Researcher: The target is a DUF736 family protein: MATIGTFTSTESGFTGSIRTLALNVKARIVRVETPSDKGPHFRIYAGSVELGAAWQKRSSESDRDYLSVKLDDPSFPAPIYATLAEVDGEEGLQLIWSRPNRD

The starting nanobody is: QVQLQESGGGLVQAGGSLRLSCAASGSIAGFLSMTWYRQAPGKQREWVATMYSGGGTEYASSVEGRFTLSRDNAKNTVYLQMNSLKPEDTAVYYCNLLSGGRSYWGQGTQVTVSS

Backbone model:
Amino acid sequence: MATIGTFTSTESGFTGSIRTLALNVKARIVRVETPSDKGPHFRIYAGSVELGAAWQKRSSESDRDYLSVKLDDPSFPAPIYATLAEVDGEEGLQLIWSRPNRD
Amino acid sequence: QVQLQESGGGLVQAGGSLRLSCAASGSIAGFLSMTWYRQAPGKQREWVATMYSGGGTEYASSVEGRFTLSRDNAKNTVYLQMNSLKPEDTAVYYCNLLSGGRSYWGQGTQVTVSS
Repeated sequence: MATIGTFTSTESGFTGSIRTLALNVKARIVRVETPSDKGPHFRIYAGSVELGAAWQKRSSESDRDYLSVKLDDPSFPAPIYATLAEVDGEEGLQLIWSRPNRD
Repeated sequence: QVQLQESGGGLVQAGGSLRLSCAASGSIAGFLSMTWYRQAPGKQREWVATMYSGGGTEYASSVEGRFTLSRDNAKNTVYLQMNSLKPEDTAVYYCNLLSGGRSYWGQGTQVTVSS
């Protein structure tokens, strides 16, 4: 697992940065005011580029809400999936990536 | 479903204090965020402060040091203590809860700070 970003609250959602070996961008997570049933609850931007989307979820293990984040761009070999959540001892919300298991 | 109700607004002189409450009709344990916004007539809604369910807090620079968030989990309520109030703090204050895959808004409470 790796923390690849940190985010804080704004008028329209959250703002922060995403940093990996391939990404170093300032990003905005913007609330969708009237989401459709299965549509995203947030959209994610880097400047004018729509980088991804997020959905509010509840973890059954921790009984806490988080955002399920999908980042996707034509330059990516595959979408990046991550969790935006509060981490004890850290300020704001942390964007956490883990390598999926092969089953 | 959760319903939110703000209270504690009113008229106060500059330099005074008020405590706003945001009471939820059901459990708020494990929420993503509970946020106070404010909106003055003719202006855009402004972010004021956010509490995360683990107790982390964030404040807008215009209120940091003067406003403080707290909570009472037994009452499913988040409080905004507003000290050293200024006329610029005059607005309708709203709370917003992100919980259970949904966004909930209260009806707002008026705060008026006279000079």

Modeller: All structures and binding effects here are computed, not measured.

Researcher: Numbering each chain sequentially, binder S53 and G100 make backbone hydrogen bonds to target E86 and D65, respectively. Would S53N+G100P tighten or loosen the grip?

Modeller: Loosen it greatly, the prediction says. The pose shifts: N53 bonds to the backbone of target D65, P100 rests against target H41 and Q56, and binder G30 loses its backbone pairing with D65. Proline's rigidity may contribute, but the mutations aren't separated.

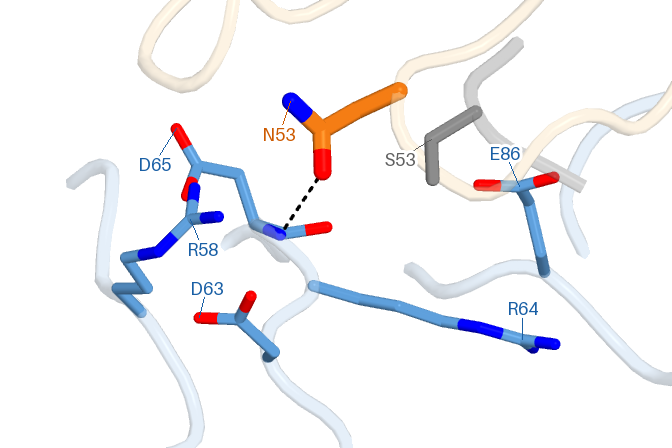
S53N, with the old side chain gray, the new one orange, and target residues including R64, D65 and E86 blue. Here and below, any dashes link polar atoms that lie close in one sampled model; the description keeps to bonds found in a majority of the models.

Researcher: Binder G56 has a backbone bond to target E86. Is binding better with G56R?

Modeller: Yes, predicted binding is better, so this becomes the parent. The arginine lies against target G89 instead. Its positive charge probably suits that acidic loop, which includes E86, E90 and E91.

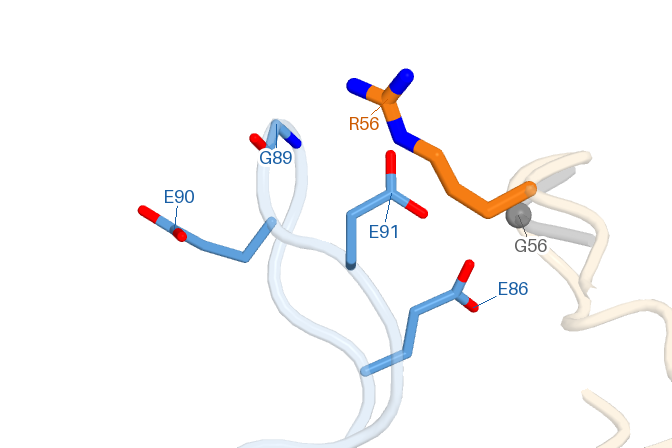
G56R beside target E86, G89, E90 and E91.

Researcher: Binder L98 packs against target F14 and Q56. Is L98F likely to strengthen binding?

Modeller: No, it is predicted to weaken it severely. No reliable pose emerges, perhaps because the larger, rigid ring cannot fit where leucine does.

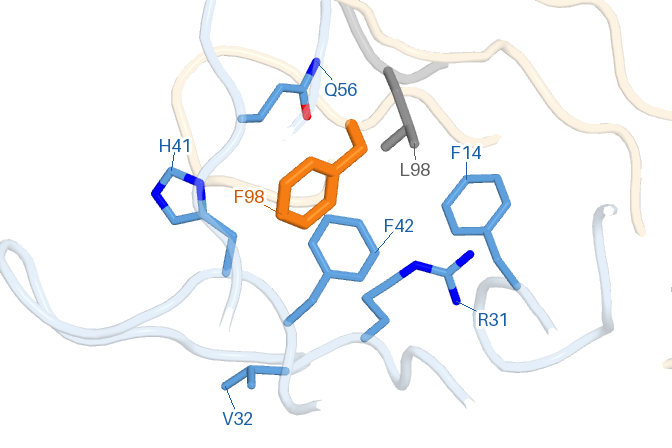
L98F with target F14, F42 and Q56.

Researcher: Binder E58 touches target T8 and bonds to the backbone of target S9. So if I introduce E58D, does binding go down?

Modeller: Yes, predicted binding drops steeply. Aspartate only grazes target T8, E91 and G92. It keeps the charge but is one carbon shorter, so reach seems to matter.

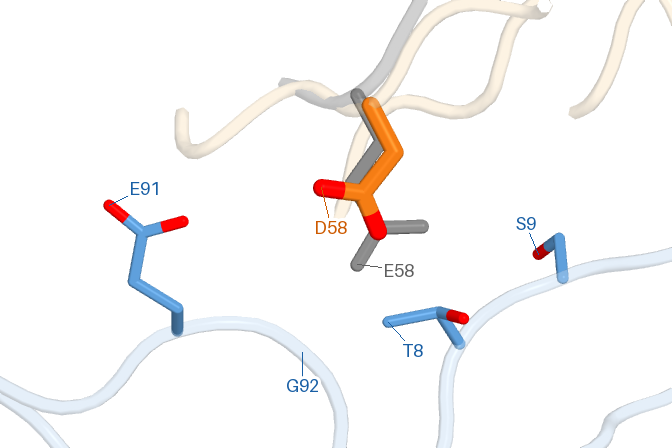
E58D near target T8, S9, E91 and G92.

Researcher: Binder T50 sits against target S9 and hydrogen-bonds to it. Does T50Q sacrifice binding strength?

Modeller: Yes, much of the predicted strength goes, and the binder's placement becomes uncertain. Glutamine can also hydrogen-bond, but is probably too long for such a close partner.

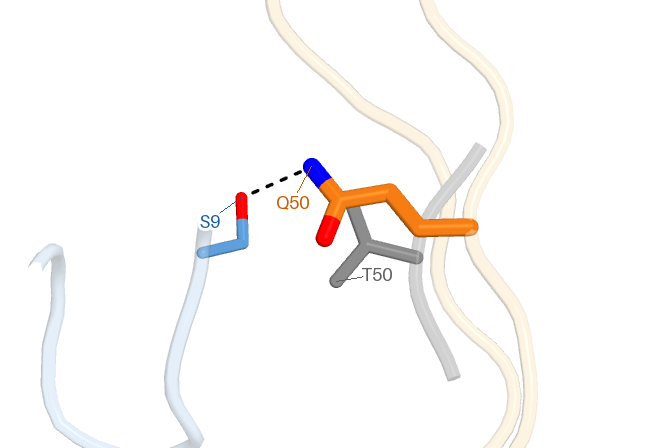
T50Q beside target S9.

Researcher: Binder S53 holds target E86 through a backbone bond. Does binding get worse or better with S53M?

Modeller: Much worse, in the prediction, with no dependable pose. A long, nonpolar side chain may be a poor match for this charged patch.

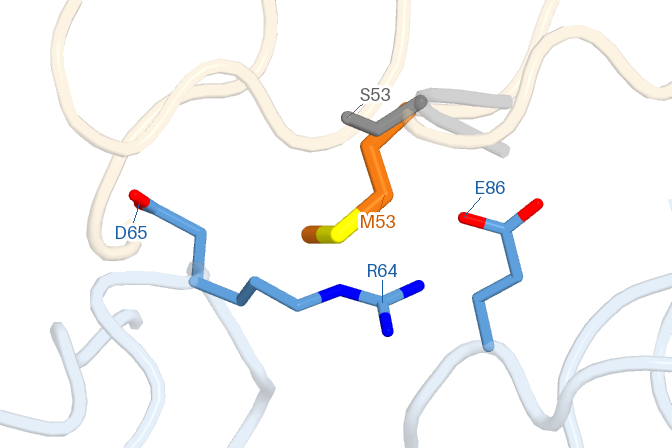
S53M laid onto the parent's pose, with target R64, D65 and E86.

Researcher: Binder T35 has no steady contact, Y52 bonds to target S9 and packs against target E86, G92 and L93, and R56 touches target G89. Would T35K+Y52F+R56W tighten or loosen the grip?

Modeller: The modelled grip loosens sharply, leaving no clear arrangement. Losing the tyrosine hydroxyl or arginine's charge could hurt, as could adding lysine, but I can't divide the blame.

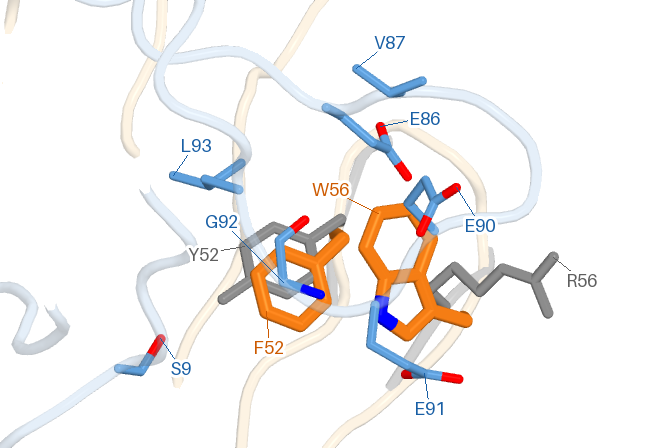
Y52F+R56W laid onto the parent's pose, with target S9, E86, E90 and L93.

Researcher: Binder S33 brushes target F14, binder S103 brushes target Q56, and L98 contacts both. Does the binder bind better with S33F+L98F+S103A?

Modeller: No, it is computed to bind far worse and cannot be placed reliably. L98F does that alone, so this says little about the other two.

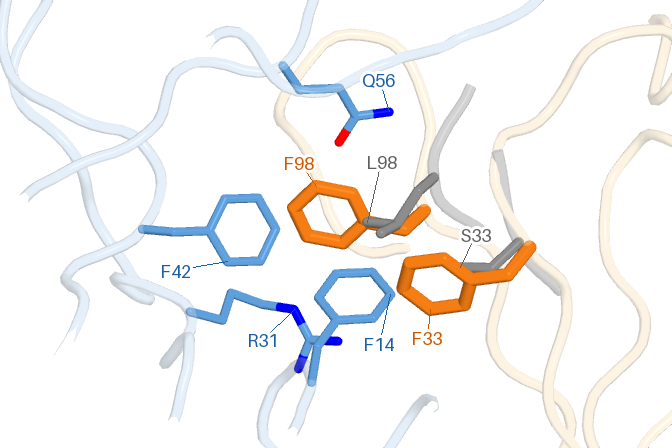
S33F+L98F with target F14, R31, F42 and Q56.

Researcher: Binder A29 has a backbone bond to target R58, while Y52 and R56 meet the target's acidic loop. Is A29Q+Y52N+R56H likely to strengthen binding?

Modeller: No, a large loss is expected, without a trustworthy pose. Asparagine probably cannot replace tyrosine's broad ring, though the other mutations may also matter.

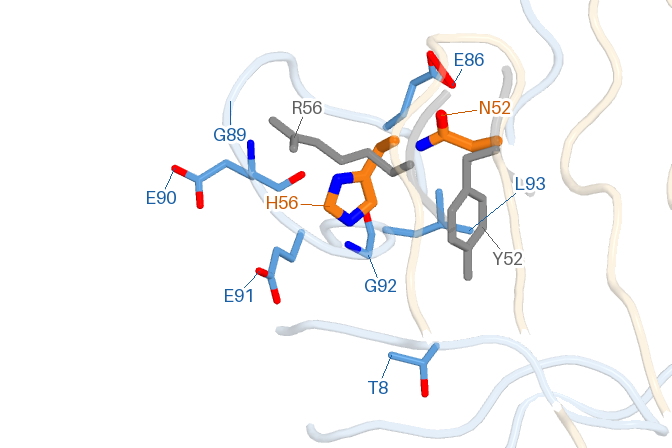
Y52N+R56H near target E86, G89, G92 and L93.

Researcher: Binder Y52 spans target S9 and L93, and G101 has a backbone bond to target D65. If I introduce Y52T+G101N, does binding go down?

Modeller: Yes, predicted binding falls a long way, and the pose is unresolved. Removing the ring, restricting a flexible glycine position, or both could be responsible.

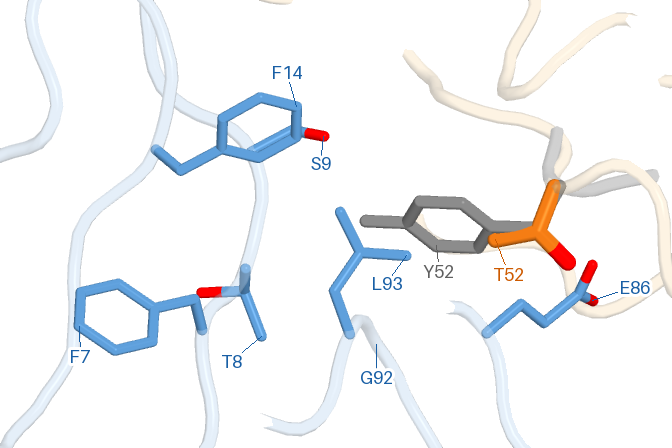
Y52T laid onto the parent's pose, with target S9, E86, G92 and L93.

Researcher: Binder A29 and G54 make backbone bonds to target R58 and E86, respectively. Does A29S+G54K sacrifice binding strength?

Modeller: No, predicted strength improves, and this mutant becomes the parent. Both bonds persist. K54 forms a salt bridge with target D88 and packs along target R64 and E86, despite R64's like charge. Binder S53 gains hydrogen bonds to those last two, while R56 leaves target G89. The salt bridge plausibly helps, but neither mutation appears alone.

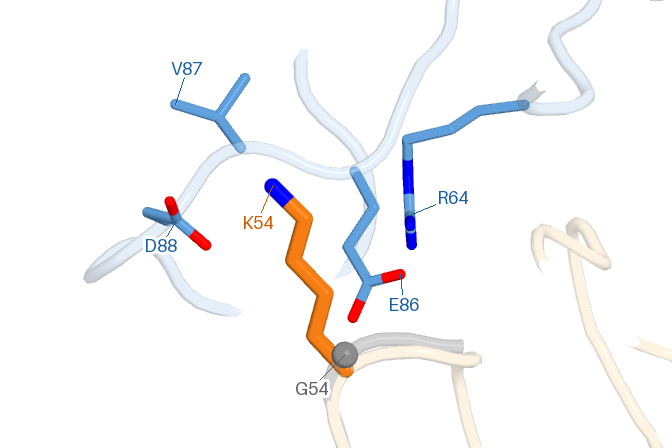
G54K among target R64, E86, V87 and D88.

Researcher: Binder S99 only skims target Q56, R58 and D65. Does binding get worse or better with S99R?

Modeller: Most likely neither, by the prediction, so the parent stays. The arginine brings a positive charge near target R58, while binder G30 gains a backbone bond to that residue. These effects may cancel.

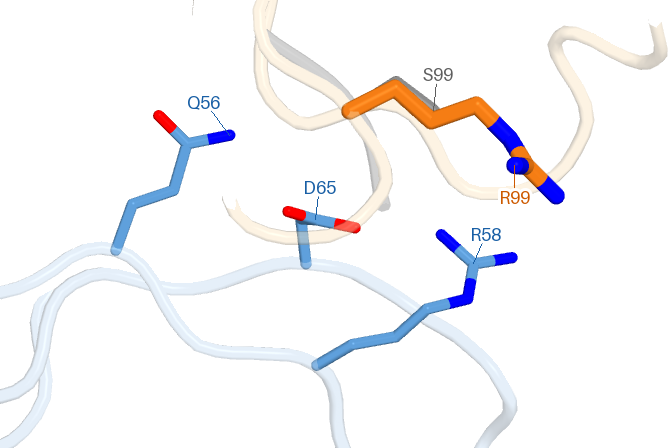
S99R near target Q56, R58 and D65.

Researcher: Binder S33 makes only glancing contact with target F14. Would S33T tighten or loosen the grip?

Modeller: Neither, likely: the modelled grip is similar, and the parent is kept. Threonine packs against F14, but binder L98 stops doing so, possibly an even trade.

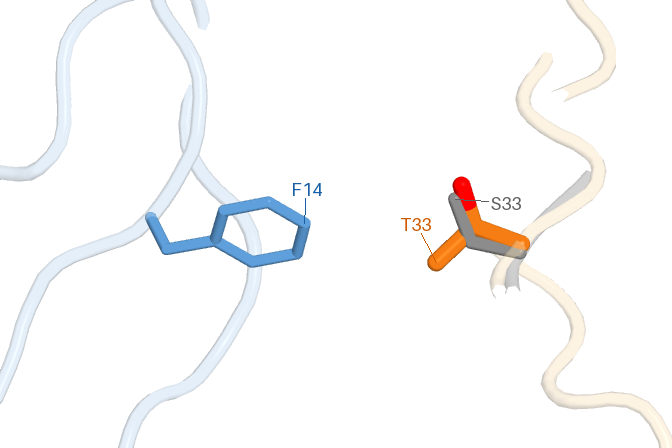
S33T beside target F14.

Researcher: Binder Y52 hydrogen-bonds to target S9, and S53 to target R64 and E86. Is binding better with Y52F+S53T?

Modeller: No, predicted binding is far worse. F52 still touches target E86 and L93 but loses S9 and G92. T53 keeps only the backbone bond to E86, and binder T50 no longer packs against S9. The lost hydrogen bonds at both mutated positions probably contribute.

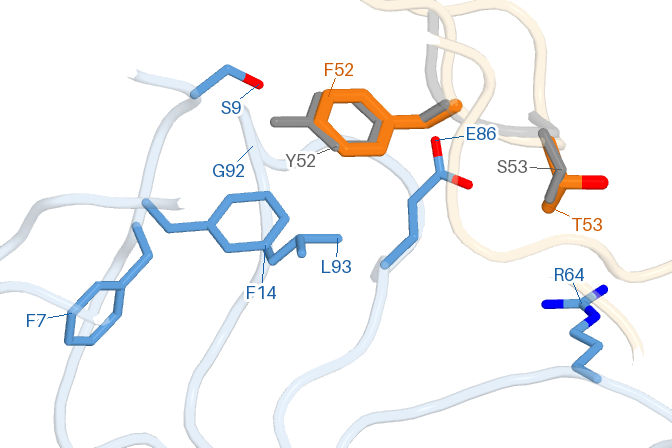
Y52F+S53T with target S9, R64, E86 and L93.

Researcher: Binder R102 makes a backbone bond to target Q56. Is R102T likely to strengthen binding?

Modeller: No, it is predicted to be neutral, leaving the parent unchanged. Threonine makes the same bond, which presumably depends little on the side chain.

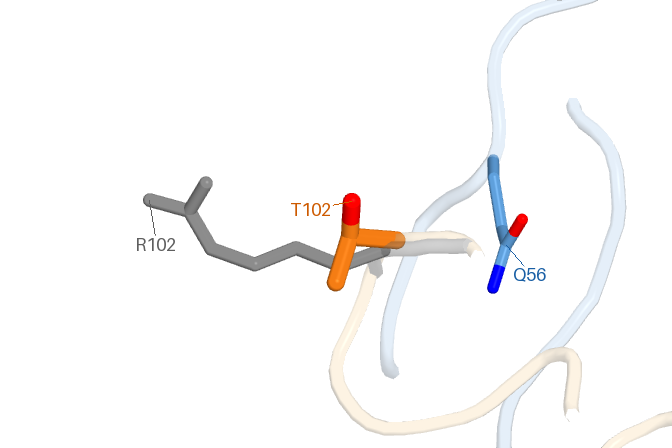
R102T beside target Q56.

Researcher: Binder R56 now bonds to the backbone of target E90 and lies along E90 and E91. G100 has its backbone bond to target D65. If I introduce R56H+G100F, does binding go down?

Modeller: Yes, computed binding drops heavily, with no convincing pose. Histidine is shorter and mostly uncharged, and phenylalanine may crowd the CDR3 loop. Either could explain it.

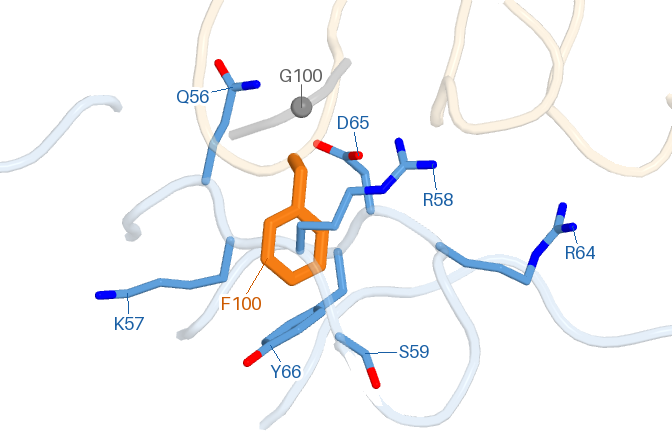
G100F laid onto the parent's pose, with target Q56, R58 and D65.

Researcher: Binder S53 uses its hydroxyl to bond with target R64 and E86. Does S53T alone sacrifice binding strength?

Modeller: Yes, predicted strength is lost, though less than when Y52F accompanies it. Only the backbone bond to E86 survives, and binder K54 stops packing against R64. The extra methyl may turn the hydroxyl away from its partners.

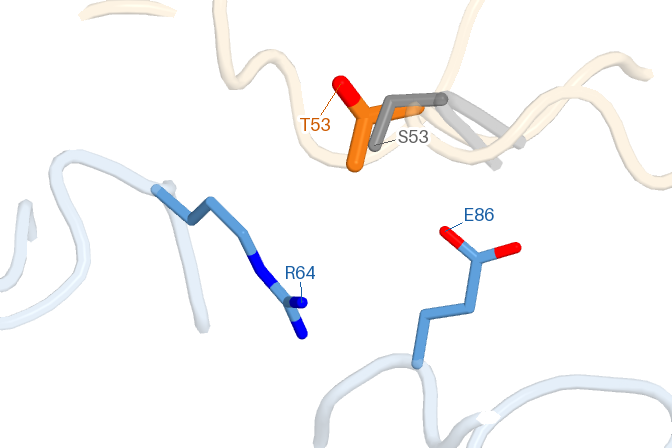
S53T with target R64 and E86.

Researcher: Binder R56 contacts target E90 and E91, and G101 has a backbone bond to target D65. Does binding get worse or better with R56K+G101V?

Modeller: Far worse is the prediction, and no pose is credible. Lysine keeps the charge but lacks arginine's broad bonding group, while branched valine may strain the loop. Their effects can't be told apart.

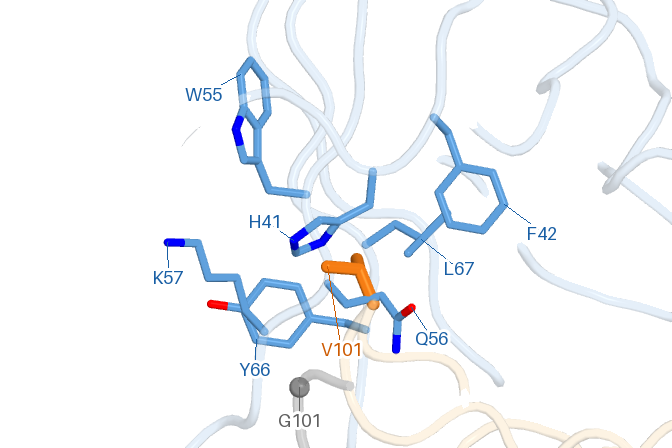
G101V laid onto the parent's pose, with target H41, F42, Q56 and Y66.

Researcher: Binder S33 grazes target F14, S99 skims target Q56, R58 and D65, and R102 has its backbone bond to Q56. Would S33T+S99Y+R102T tighten or loosen the grip?

Modeller: Tighten it, in the prediction, so all three are kept. T33 packs against F14, Y99 rests on R58, and T102 retains the backbone bond. An aromatic ring lying on arginine is a plausible gain, since the other two mutations are neutral singly, but the combination may be needed.

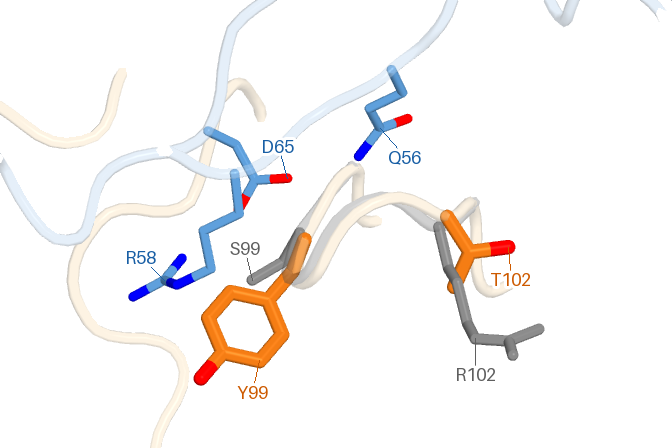
S99Y+R102T near target Q56, R58 and D65.

Researcher: Which design is best overall?

Modeller: The one carrying A29S+S33T+G54K+G56R+S99Y+R102T, predicted to bind far better than the start: QVQLQESGGGLVQAGGSLRLSCAASGSISGFLTMTWYRQAPGKQREWVATMYSKGRTEYASSVEGRFTLSRDNAKNTVYLQMNSLKPEDTAVYYCNLLYGGTSYWGQGTQVTVSS

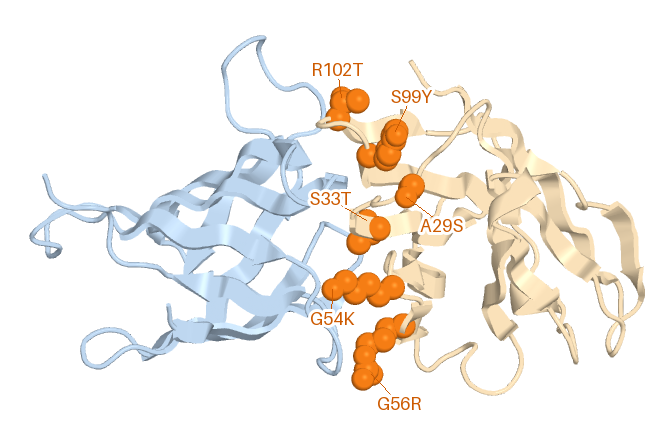
The final complex, with the target pale blue, the binder pale orange, and side chains that differ from the start as orange spheres.

Researcher: What does this target want from a binder?

Modeller: The predictions favor a closely fitted CDR2: T50, Y52 and E58 hydrogen-bonding to target S9, a small serine at 53, and long, positive side chains at 54 and 56 facing the acidic loop. In CDR3 they favor leucine at 98, glycines at 100 and 101 bonding to target D65 and, alongside threonines at 33 and 102, tyrosine at 99 against target R58. Binder G30 and L32 also hold target D65, and framework Y37 and W47 meet target E11, though no mutant tests them.

They argue against larger residues at binder 50, 53 and 98, or a shorter one at 58. Every mutant replacing Y52, G100 or G101 is also predicted to bind far worse, although each carries other mutations too.